The target is a MazF family toxin-antitoxin system protein from Limosilactobacillus.

Target sequence: MRTNQIYTAYVSWGLDGKRRPVLIVEDKNKNVFCYRITSKYKNKSERIKKNYFPLMDWKIEGLDKQSYIDVGDIIKLSKEHVSFRLVGELSIRDIEALVEFIRNRYEI

Starting minibinder sequence: MAKKLTKKERSLLRNLNFIAMGMYFIKENGGSKKELKEYLDFAKEFFKENPDKELTFDELYEEYKKKKAQ

Structure prediction before any mutation:
Amino acid sequence: MRTNQIYTAYVSWGLDGKRRPVLIVEDKNKNVFCYRITSKYKNKSERIKKNYFPLMDWKIEGLDKQSYIDVGDIIKLSKEHVSFRLVGELSIRDIEALVEFIRNRYEI
Amino acid sequence: MAKKLTKKERSLLRNLNFIAMGMYFIKENGGSKKELKEYLDFAKEFFKENPDKELTFDELYEEYKKKKAQ
């Protein structure tokens, strides 16, 4: 897996599981570091929404609706317990805008 | 065959990777926002002086630690 690729990550708890799109940051040994992607924006607090980067090119990036990258947390997923399926990759202009969004959000 | 990335595109991906991994690693080690800024400022100057050098995050962070130890 490579930085800027979008995968679905499937995590199962017993007979139940949740499939969620993630943006790959780093594939490192047994673990994958990623940002969560969500389409659930409207009902979040303004504090949470400040961490949500709106994708410009979500259609060609392999997503089916307006989606957001949650830059508030990087999550670490185990390759042993999580199954990944490639969906797409970020456009260059979304990568550039995302870097600037993170820099501005954290004043770095 | 995978899409071939330009030099500018590779730099953008590297920037995203280094920022995100730096934020994760420094937070996990109890570091502050000040340390994150110091690391990112180091990274910026490093690639200004070494524009074609290819490093992983781990390799760059080791270079950062070497400079701090001076």

All structures and outcomes here are computed predictions, with no experiment behind them.

## Mutant 1

With lysine in place of Leu13, valine in place of Lys37 and isoleucine in place of Leu55, the binder comes out behind the starting design in the prediction. On helix 1, Lys13 keeps leucine's contacts with target Asn4 and Ile95 and adds a salt bridge to Glu89. On helix 2, however, Val37 gives up a hydrogen bond to the target's Glu107 backbone and contact with Ile108, which may outweigh that gain. Loop position 55 has no steady target contact. The starting sequence remains the working design.

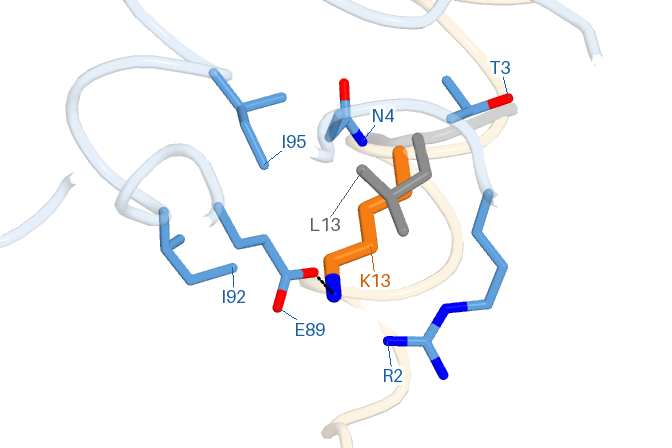
Lysine (orange) in place of Leu13 (gray), with target residues including Asn4, Glu89 and Ile95 in blue. The close-ups each come from a single predicted structure, whose polar contacts are dashed; only those that persist from model to model count as bonds in the text.

## Mutant 2

Methionine in place of Leu5, arginine in place of Glu9 and glycine in place of Lys33 leave the prediction about level. Arg9 pairs with target Glu89, while Met5, in the opening loop, takes over contact with target Ile92. Gly33 loses lysine's bonds to target Glu107 and the Tyr106 backbone. Gains and losses may cancel, and nothing is carried forward.

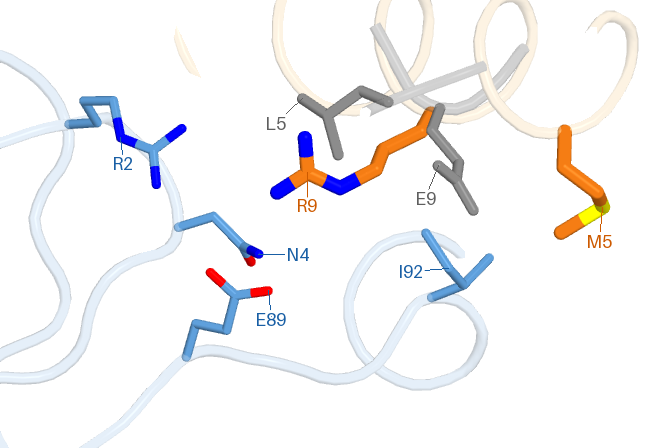
Arginine in place of Glu9 and methionine in place of Leu5, near target Glu89 and Ile92.

## Mutant 3

Valine in place of Leu13 and lysine in place of Ile19 are predicted to destabilize the complex and are not kept. The shorter Val13 touches target Thr3 instead of Asn4 and Ile95. Position 19 moves from target Arg103 to Val99 and Ile102, a hydrophobic patch that probably suits a charged side chain poorly.

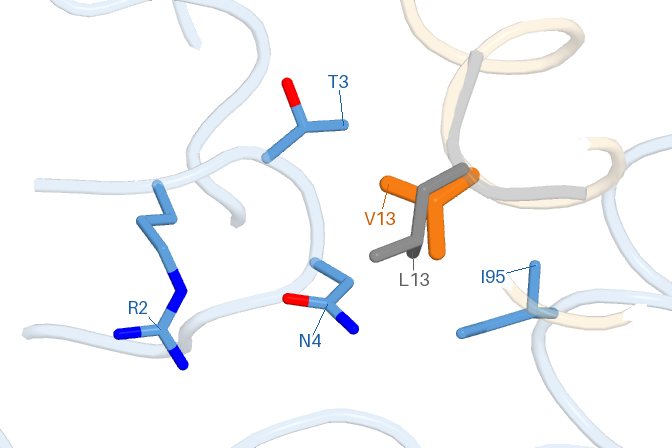
Valine in place of Leu13, with target Thr3, Asn4 and Ile95.

## Mutant 4

A mutant with glycine in place of Lys3 and histidine in place of Asn17 falls behind in the prediction and is dropped. Asn17 hydrogen-bonds to target Thr3, Glu26 and the Val25 backbone. Histidine touches the same residues but keeps only the bond to Glu26, suggesting that the compact amide fits this polar site better. Gly3 loses only a glancing contact with target Glu89.

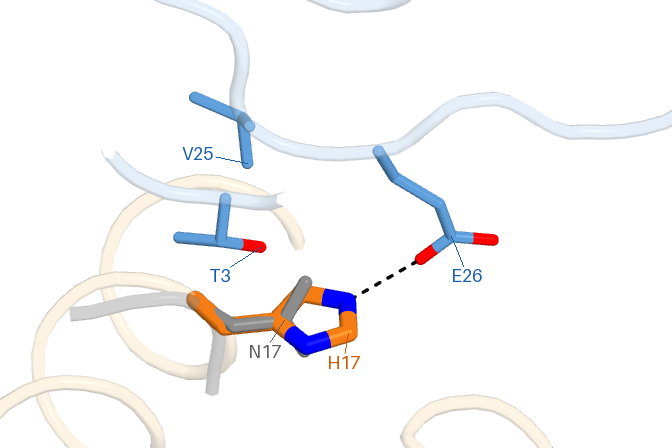
Histidine in place of Asn17, with target Thr3, Val25 and Glu26.

## Mutant 5

Histidine in place of Leu16 and tyrosine in place of Lys27 are predicted to destabilize the complex severely. In the working design, which stands, Leu16 rests against target Thr3, Leu98 and Val99, and Lys27 forms a salt bridge with target Asp73. A polar ring in that largely hydrophobic site and the loss of the charge are both plausible costs. The mutant cannot be placed reliably on the target, so its contacts are unknown.

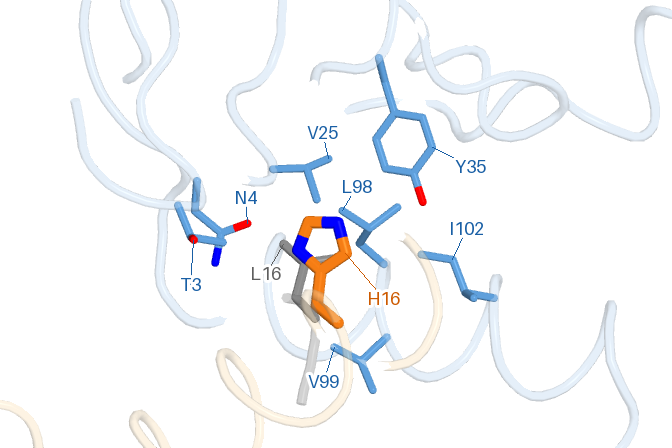
Histidine in place of Leu16, with target Thr3, Leu98 and Val99.

## Mutant 6

With valine in place of Tyr24 and glutamate in place of Leu40, the binder comes out far behind in the prediction. Val24 still meets target Phe33 and Ile74, whereas Glu40 trades target Ile108 for Tyr106. The binder shifts, and helix 1 loses contacts with target Asn4, Ile92 and Glu96. A charge at the formerly hydrophobic position 40 may be responsible, although it is not tested alone. Neither replacement is kept.

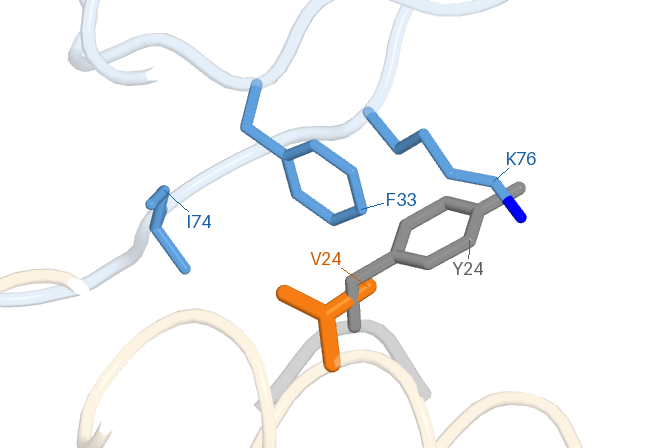
Valine in place of Tyr24 near target Phe33, Ile74 and Lys76, with the earlier binder overlaid on the new pose.

## Mutant 7

Arginine in place of Lys3 and isoleucine in place of Met23 are predicted to stabilize the complex, and this mutant becomes the working design. Where lysine only grazed target Glu89, Arg3 forms a salt bridge, despite lying near the target's positive Arg2. Ile23 keeps contact with target Tyr106 and adds the hydrophobic Ile108. Either gain could offset the lost hydrogen bond between binder Asn17 and target Thr3.

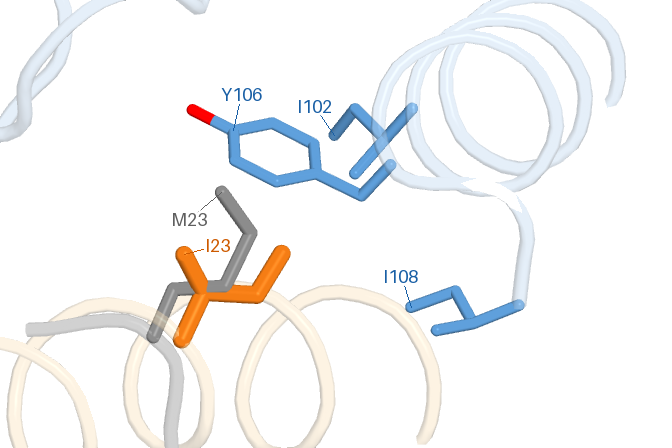
Isoleucine in place of Met23, with target Ile102, Tyr106 and Ile108.

## Mutant 8

Isoleucine in place of Leu12 and tryptophan in place of Leu16 put the binder behind the new working design in the prediction. Ile12 touches target Ile95 as well as Glu96. Trp16 keeps leucine's partners and also reaches target Leu23, Ile24, Val25, Tyr35 and Ile95. These added contacts do not explain the result, though the large ring may crowd the site. Both replacements are dropped.

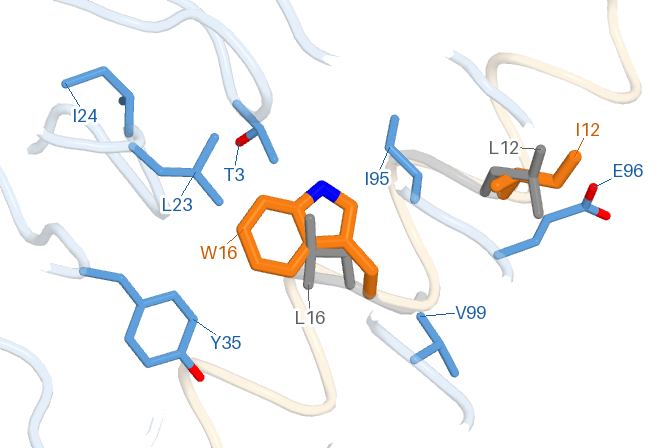
Tryptophan in place of Leu16 and isoleucine in place of Leu12, with target Leu23, Tyr35, Ile95 and Glu96.

## Mutant 9

Lysine in place of Arg3 and valine in place of Tyr24 make little difference to the prediction and are not adopted. The restored lysine keeps the salt bridge to target Glu89, and Val24 still touches target Phe33 and Ile74. Position 24 thus appears not to need a ring, which points toward Glu40 as the main liability in mutant 6.

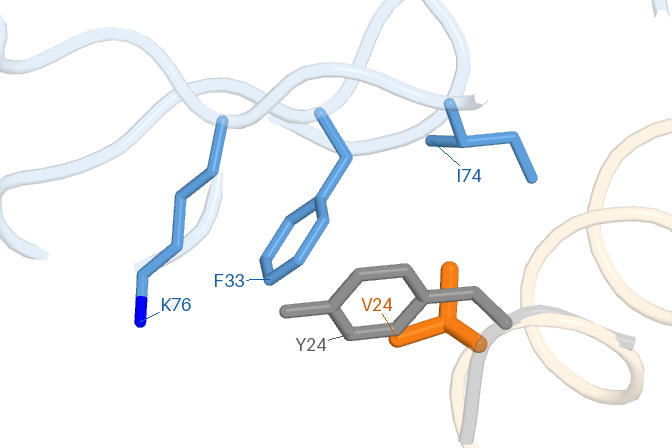
Valine in place of Tyr24, with target Phe33, Ile74 and Lys76.

## Mutant 10

With isoleucine in place of Leu13, glutamate in place of Asn15 and tyrosine in place of Ile19, the binder comes out ahead in the prediction. Asn15 only brushed target Val99, but Glu15 rests against it and forms a salt bridge with target Arg103. Tyr19 keeps contact with that arginine and extends to target Ile102 and Ile108. Ile13 exchanges target Arg2 for Thr3 while retaining Asn4. A complementary charge and a broad ring plausibly suit this target helix, though their effects are not separated. All three replacements enter the working design.

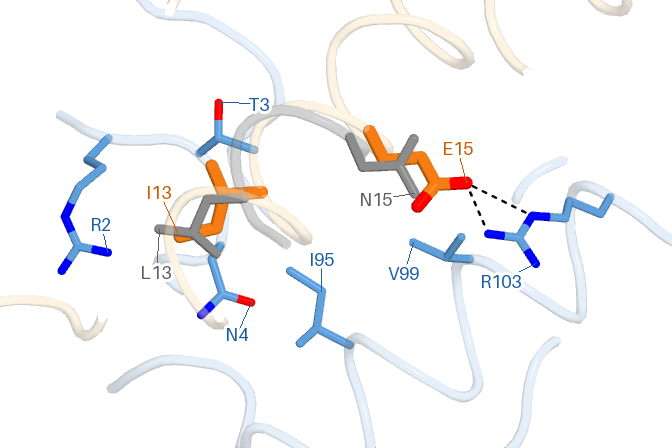
Isoleucine in place of Leu13 and glutamate in place of Asn15, with target Thr3, Asn4, Val99 and Arg103.

## Mutant 11

Valine in place of Ile23, leucine in place of Tyr24 and tyrosine in place of Lys37 are together predicted to destabilize the complex. Positions 23 and 24 both touch target Ile74 in the working design, and neither smaller side chain reaches it. Tyr37 preserves contact with target Glu107 and Ile108 and adds a backbone hydrogen bond. Uncovering Ile74 may be the cost, along with the lost salt bridge from binder Glu15 to target Arg103. The working design is unchanged.

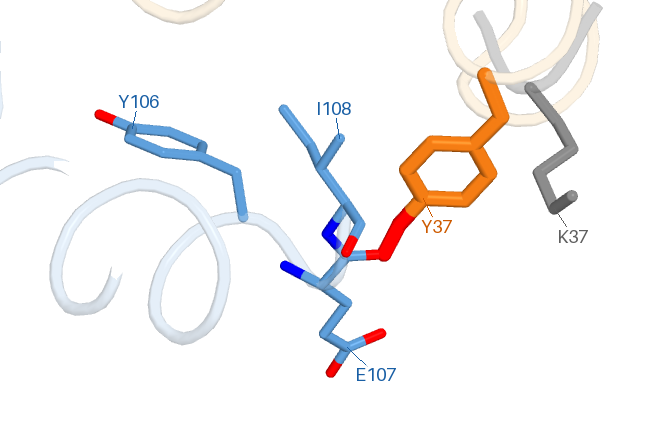
Tyrosine in place of Lys37 near target Tyr106, Glu107 and Ile108, with the earlier binder overlaid on the new pose.

## Mutant 12

Pairing valine in place of Ile23 with phenylalanine in place of Leu40 leaves the binder behind in the prediction, and neither is retained. Val23 again loses target Ile74. Phe40 stays on target Tyr106 but exchanges Ile108 for Ile102. Binder Tyr19 and Lys44 also lose Ile108, suggesting that the ring disturbs packing around the target's last residue.

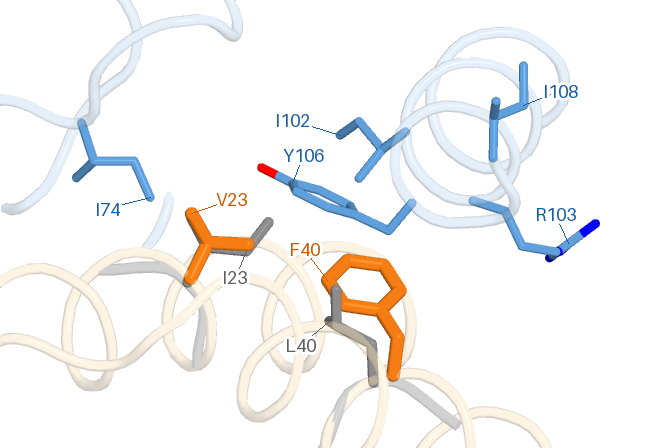
Phenylalanine in place of Leu40 and valine in place of Ile23, with target Ile74, Ile102, Tyr106 and Ile108.

## Mutant 13

Phenylalanine in place of Leu40, now with leucine in place of Lys44, is predicted to destabilize the complex. Here Phe40 keeps target Ile108 and loses Tyr106. Leu44 scarcely reaches Ile108, and its side chain cannot make lysine's hydrogen bond to that residue's backbone. In neither mutant does Phe40 span Tyr106 and Ile108 as leucine does, so shape seems to matter as well as hydrophobicity. The working design stands.

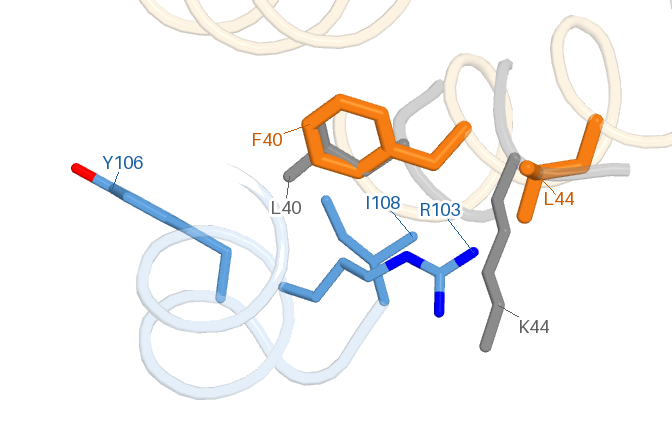
Phenylalanine in place of Leu40 and leucine in place of Lys44, with target Arg103, Tyr106 and Ile108.

## Mutant 14

With tyrosine in place of Lys8 and valine in place of Ile23, the prediction is essentially unchanged, and neither is adopted. Tyr8 swaps a salt bridge with target Glu96 for a hydrogen bond and packing, and no longer touches Ile92. Val23 once more loses target Ile74. That loss seems tolerable here, so Val23 alone probably does not account for mutants 11 and 12.

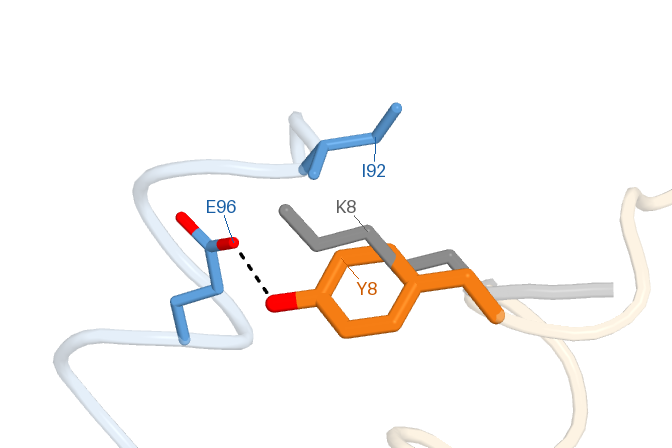
Tyrosine in place of Lys8, with target Ile92 and Glu96.

## Mutant 15

Asparagine in place of Leu12, tyrosine in place of Leu40 and methionine in place of Asp41 put the binder far behind in the prediction and are discarded. Leu12 covers target Ile92, Ile95 and Glu96, whereas Asn12 loses Ile92 and sets a polar amide against hydrophobic Ile95. Tyr40 loses target Tyr106, Met41 loses aspartate's faint contact with Ile108, and binder Lys44 also releases Ile108. Poorer packing on both helices may add up.

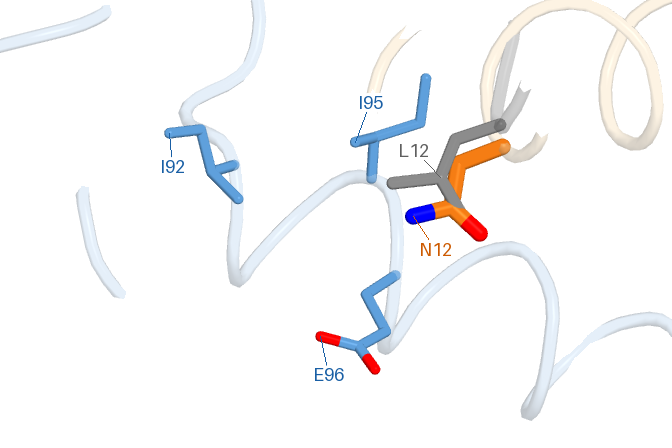
Asparagine in place of Leu12, with target Ile92, Ile95 and Glu96.

## Mutant 16

Lysine in place of Leu12, tryptophan in place of Glu15 and aspartate in place of Lys37 are predicted to destabilize the complex greatly. Lys12 loses target Ile92 and Ile95, and its salt bridge to Glu96 merely replaces that of binder Lys8. Trp15 forfeits the bridge to target Arg103 and hardly meets Val99. Asp37 leaves target Glu107 and Ile108, perhaps through charge repulsion. Any of these could contribute, and none is kept.

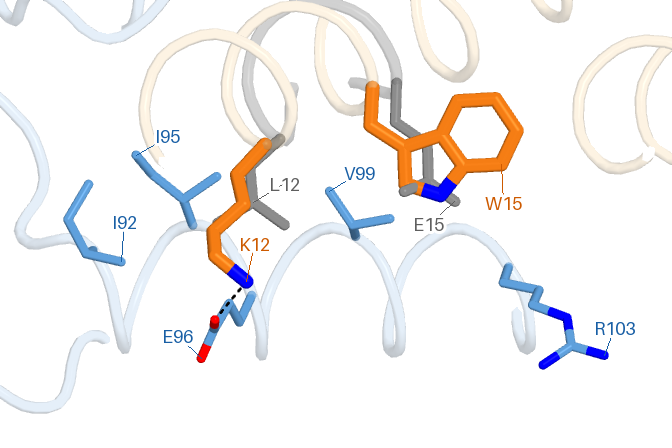
Lysine in place of Leu12 and tryptophan in place of Glu15, with target Ile95, Glu96, Val99 and Arg103.

## Mutant 17

A mutant with isoleucine in place of Leu36 and methionine in place of Phe47, both on helix 2, comes out ahead in the prediction and becomes the working design. Direct contacts do not explain this: position 36 touches target Tyr106 either way, and position 47 has no steady partner on the target. The helices may settle differently, since binder Asn17 and Tyr19 gain contacts with target Thr3 and Val99, respectively, and Lys27 bonds to the target's Gly72 backbone.

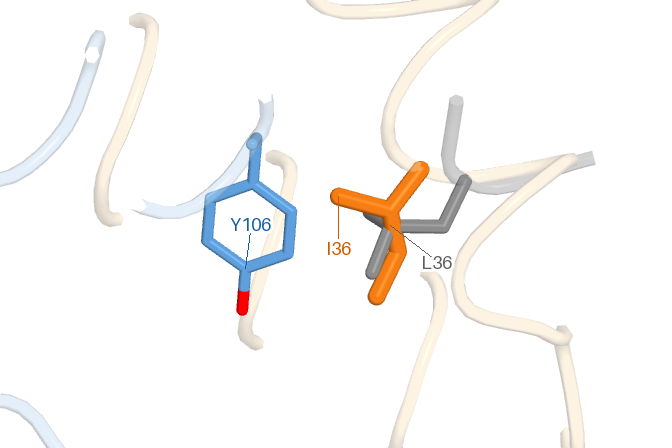
Isoleucine in place of Leu36, with target Tyr106.

## Mutant 18

With glutamate in place of Met21, tyrosine in place of Ile23 and valine in place of Lys37, the binder falls far behind in the prediction. Met21 lies against target Val25, Glu26 and Phe33. Glu21 pairs with target Lys28 but loses the hydrophobic partners and sits beside the like-charged Glu26, a likely penalty. Tyr23 adds target Ile74 and a bond to the Gly72 backbone, which binder Lys27 loses. Val37 moves from target Glu107 to Tyr106. None is carried forward.

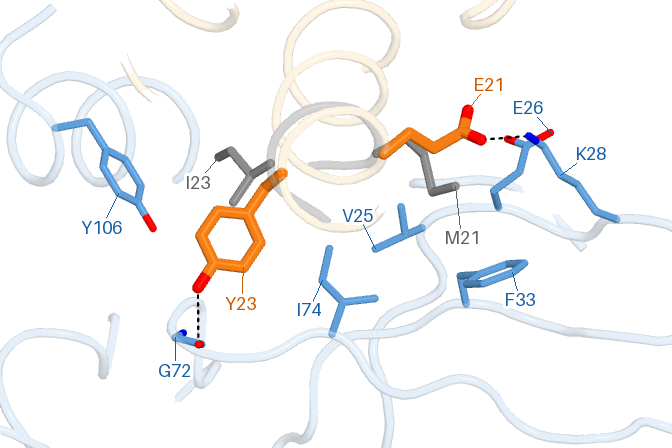
Glutamate in place of Met21 and tyrosine in place of Ile23, with target Glu26, Lys28, Phe33, Gly72 and Ile74.

## Mutant 19

Tyrosine in place of Leu5, asparagine in place of Lys8 and tryptophan in place of Lys44 give a predicted near tie and are not adopted. Tyr5 leaves target Arg2 to touch Ile92 and hydrogen-bond with Asn4 and Glu89. The shorter Asn8 loses target Ile92 and Glu96. Trp44 trades target Ile108 for packing against Arg103, removing a like-charge pairing, while binder Glu15 loses its bridge to that arginine. These changes appear to balance.

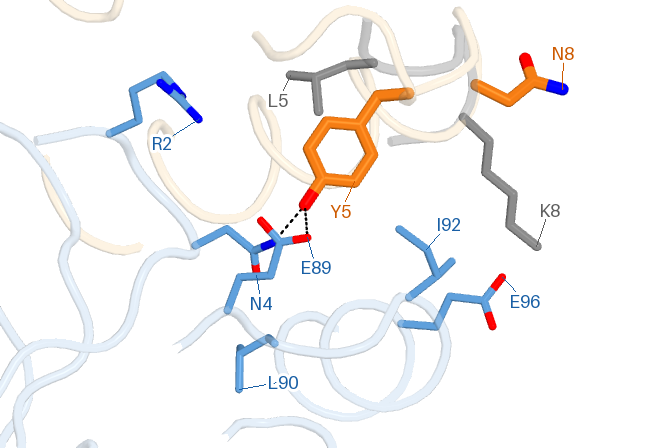
Tyrosine in place of Leu5 and asparagine in place of Lys8, with target Asn4, Glu89, Ile92 and Glu96.

## Final design

Mutant 17 is the best design overall, coming out far ahead of the start in the prediction, with a confidently modelled interface. It carries Arg3 and Ile23 from mutant 7, Ile13, Glu15 and Tyr19 from mutant 10, and its own Ile36 and Met47.

Final sequence: MARKLTKKERSLIRELNFYAMGIYFIKENGGSKKEIKEYLDFAKEFMKENPDKELTFDELYEEYKKKKAQ

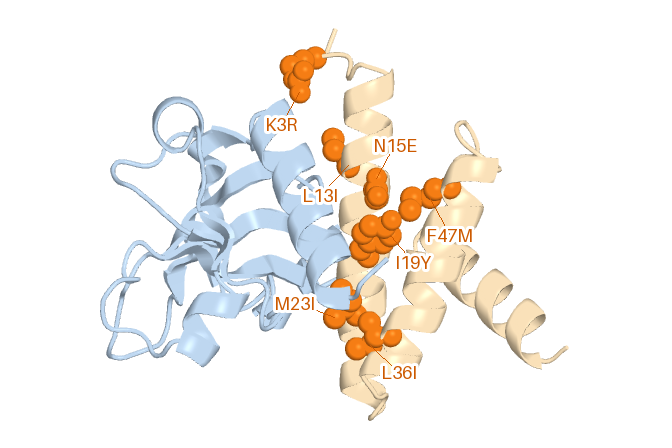
The final complex, with the target in pale blue, the binder in pale orange and side chains that differ from the start as orange spheres.

## What the predictions favor

Because every mutant combines replacements, preferences at single positions are inferences. Binder helix 1 carries most of the interface. The predictions favor medium-sized hydrophobic side chains at positions 12, 13 and 16, around target Ile95 and Leu98, and methionine at 21, against target Val25 and Phe33. They also favor tyrosine at 19, across target Val99, Ile102 and Arg103, and isoleucine at 23, on target Tyr106. Position 24 can be tyrosine or valine, both of which reach target Phe33 and Ile74.

Around this core, the favored polar residues match their partners: asparagine at 17 for target Glu26 and the Val25 backbone, glutamate at 15 for target Arg103, and a positive charge at 3 for target Glu89. On helix 2, Ile36, Lys37 and Leu40 cover the target's final residues, Tyr106 to Ile108.

The predictions argue against polar or charged side chains at binder position 12, histidine or tryptophan at 16, histidine at 17, glutamate at 21, removal of Lys37, and acidic or aromatic side chains at 40. They generally do not reward a new salt bridge that comes at the expense of hydrophobic packing.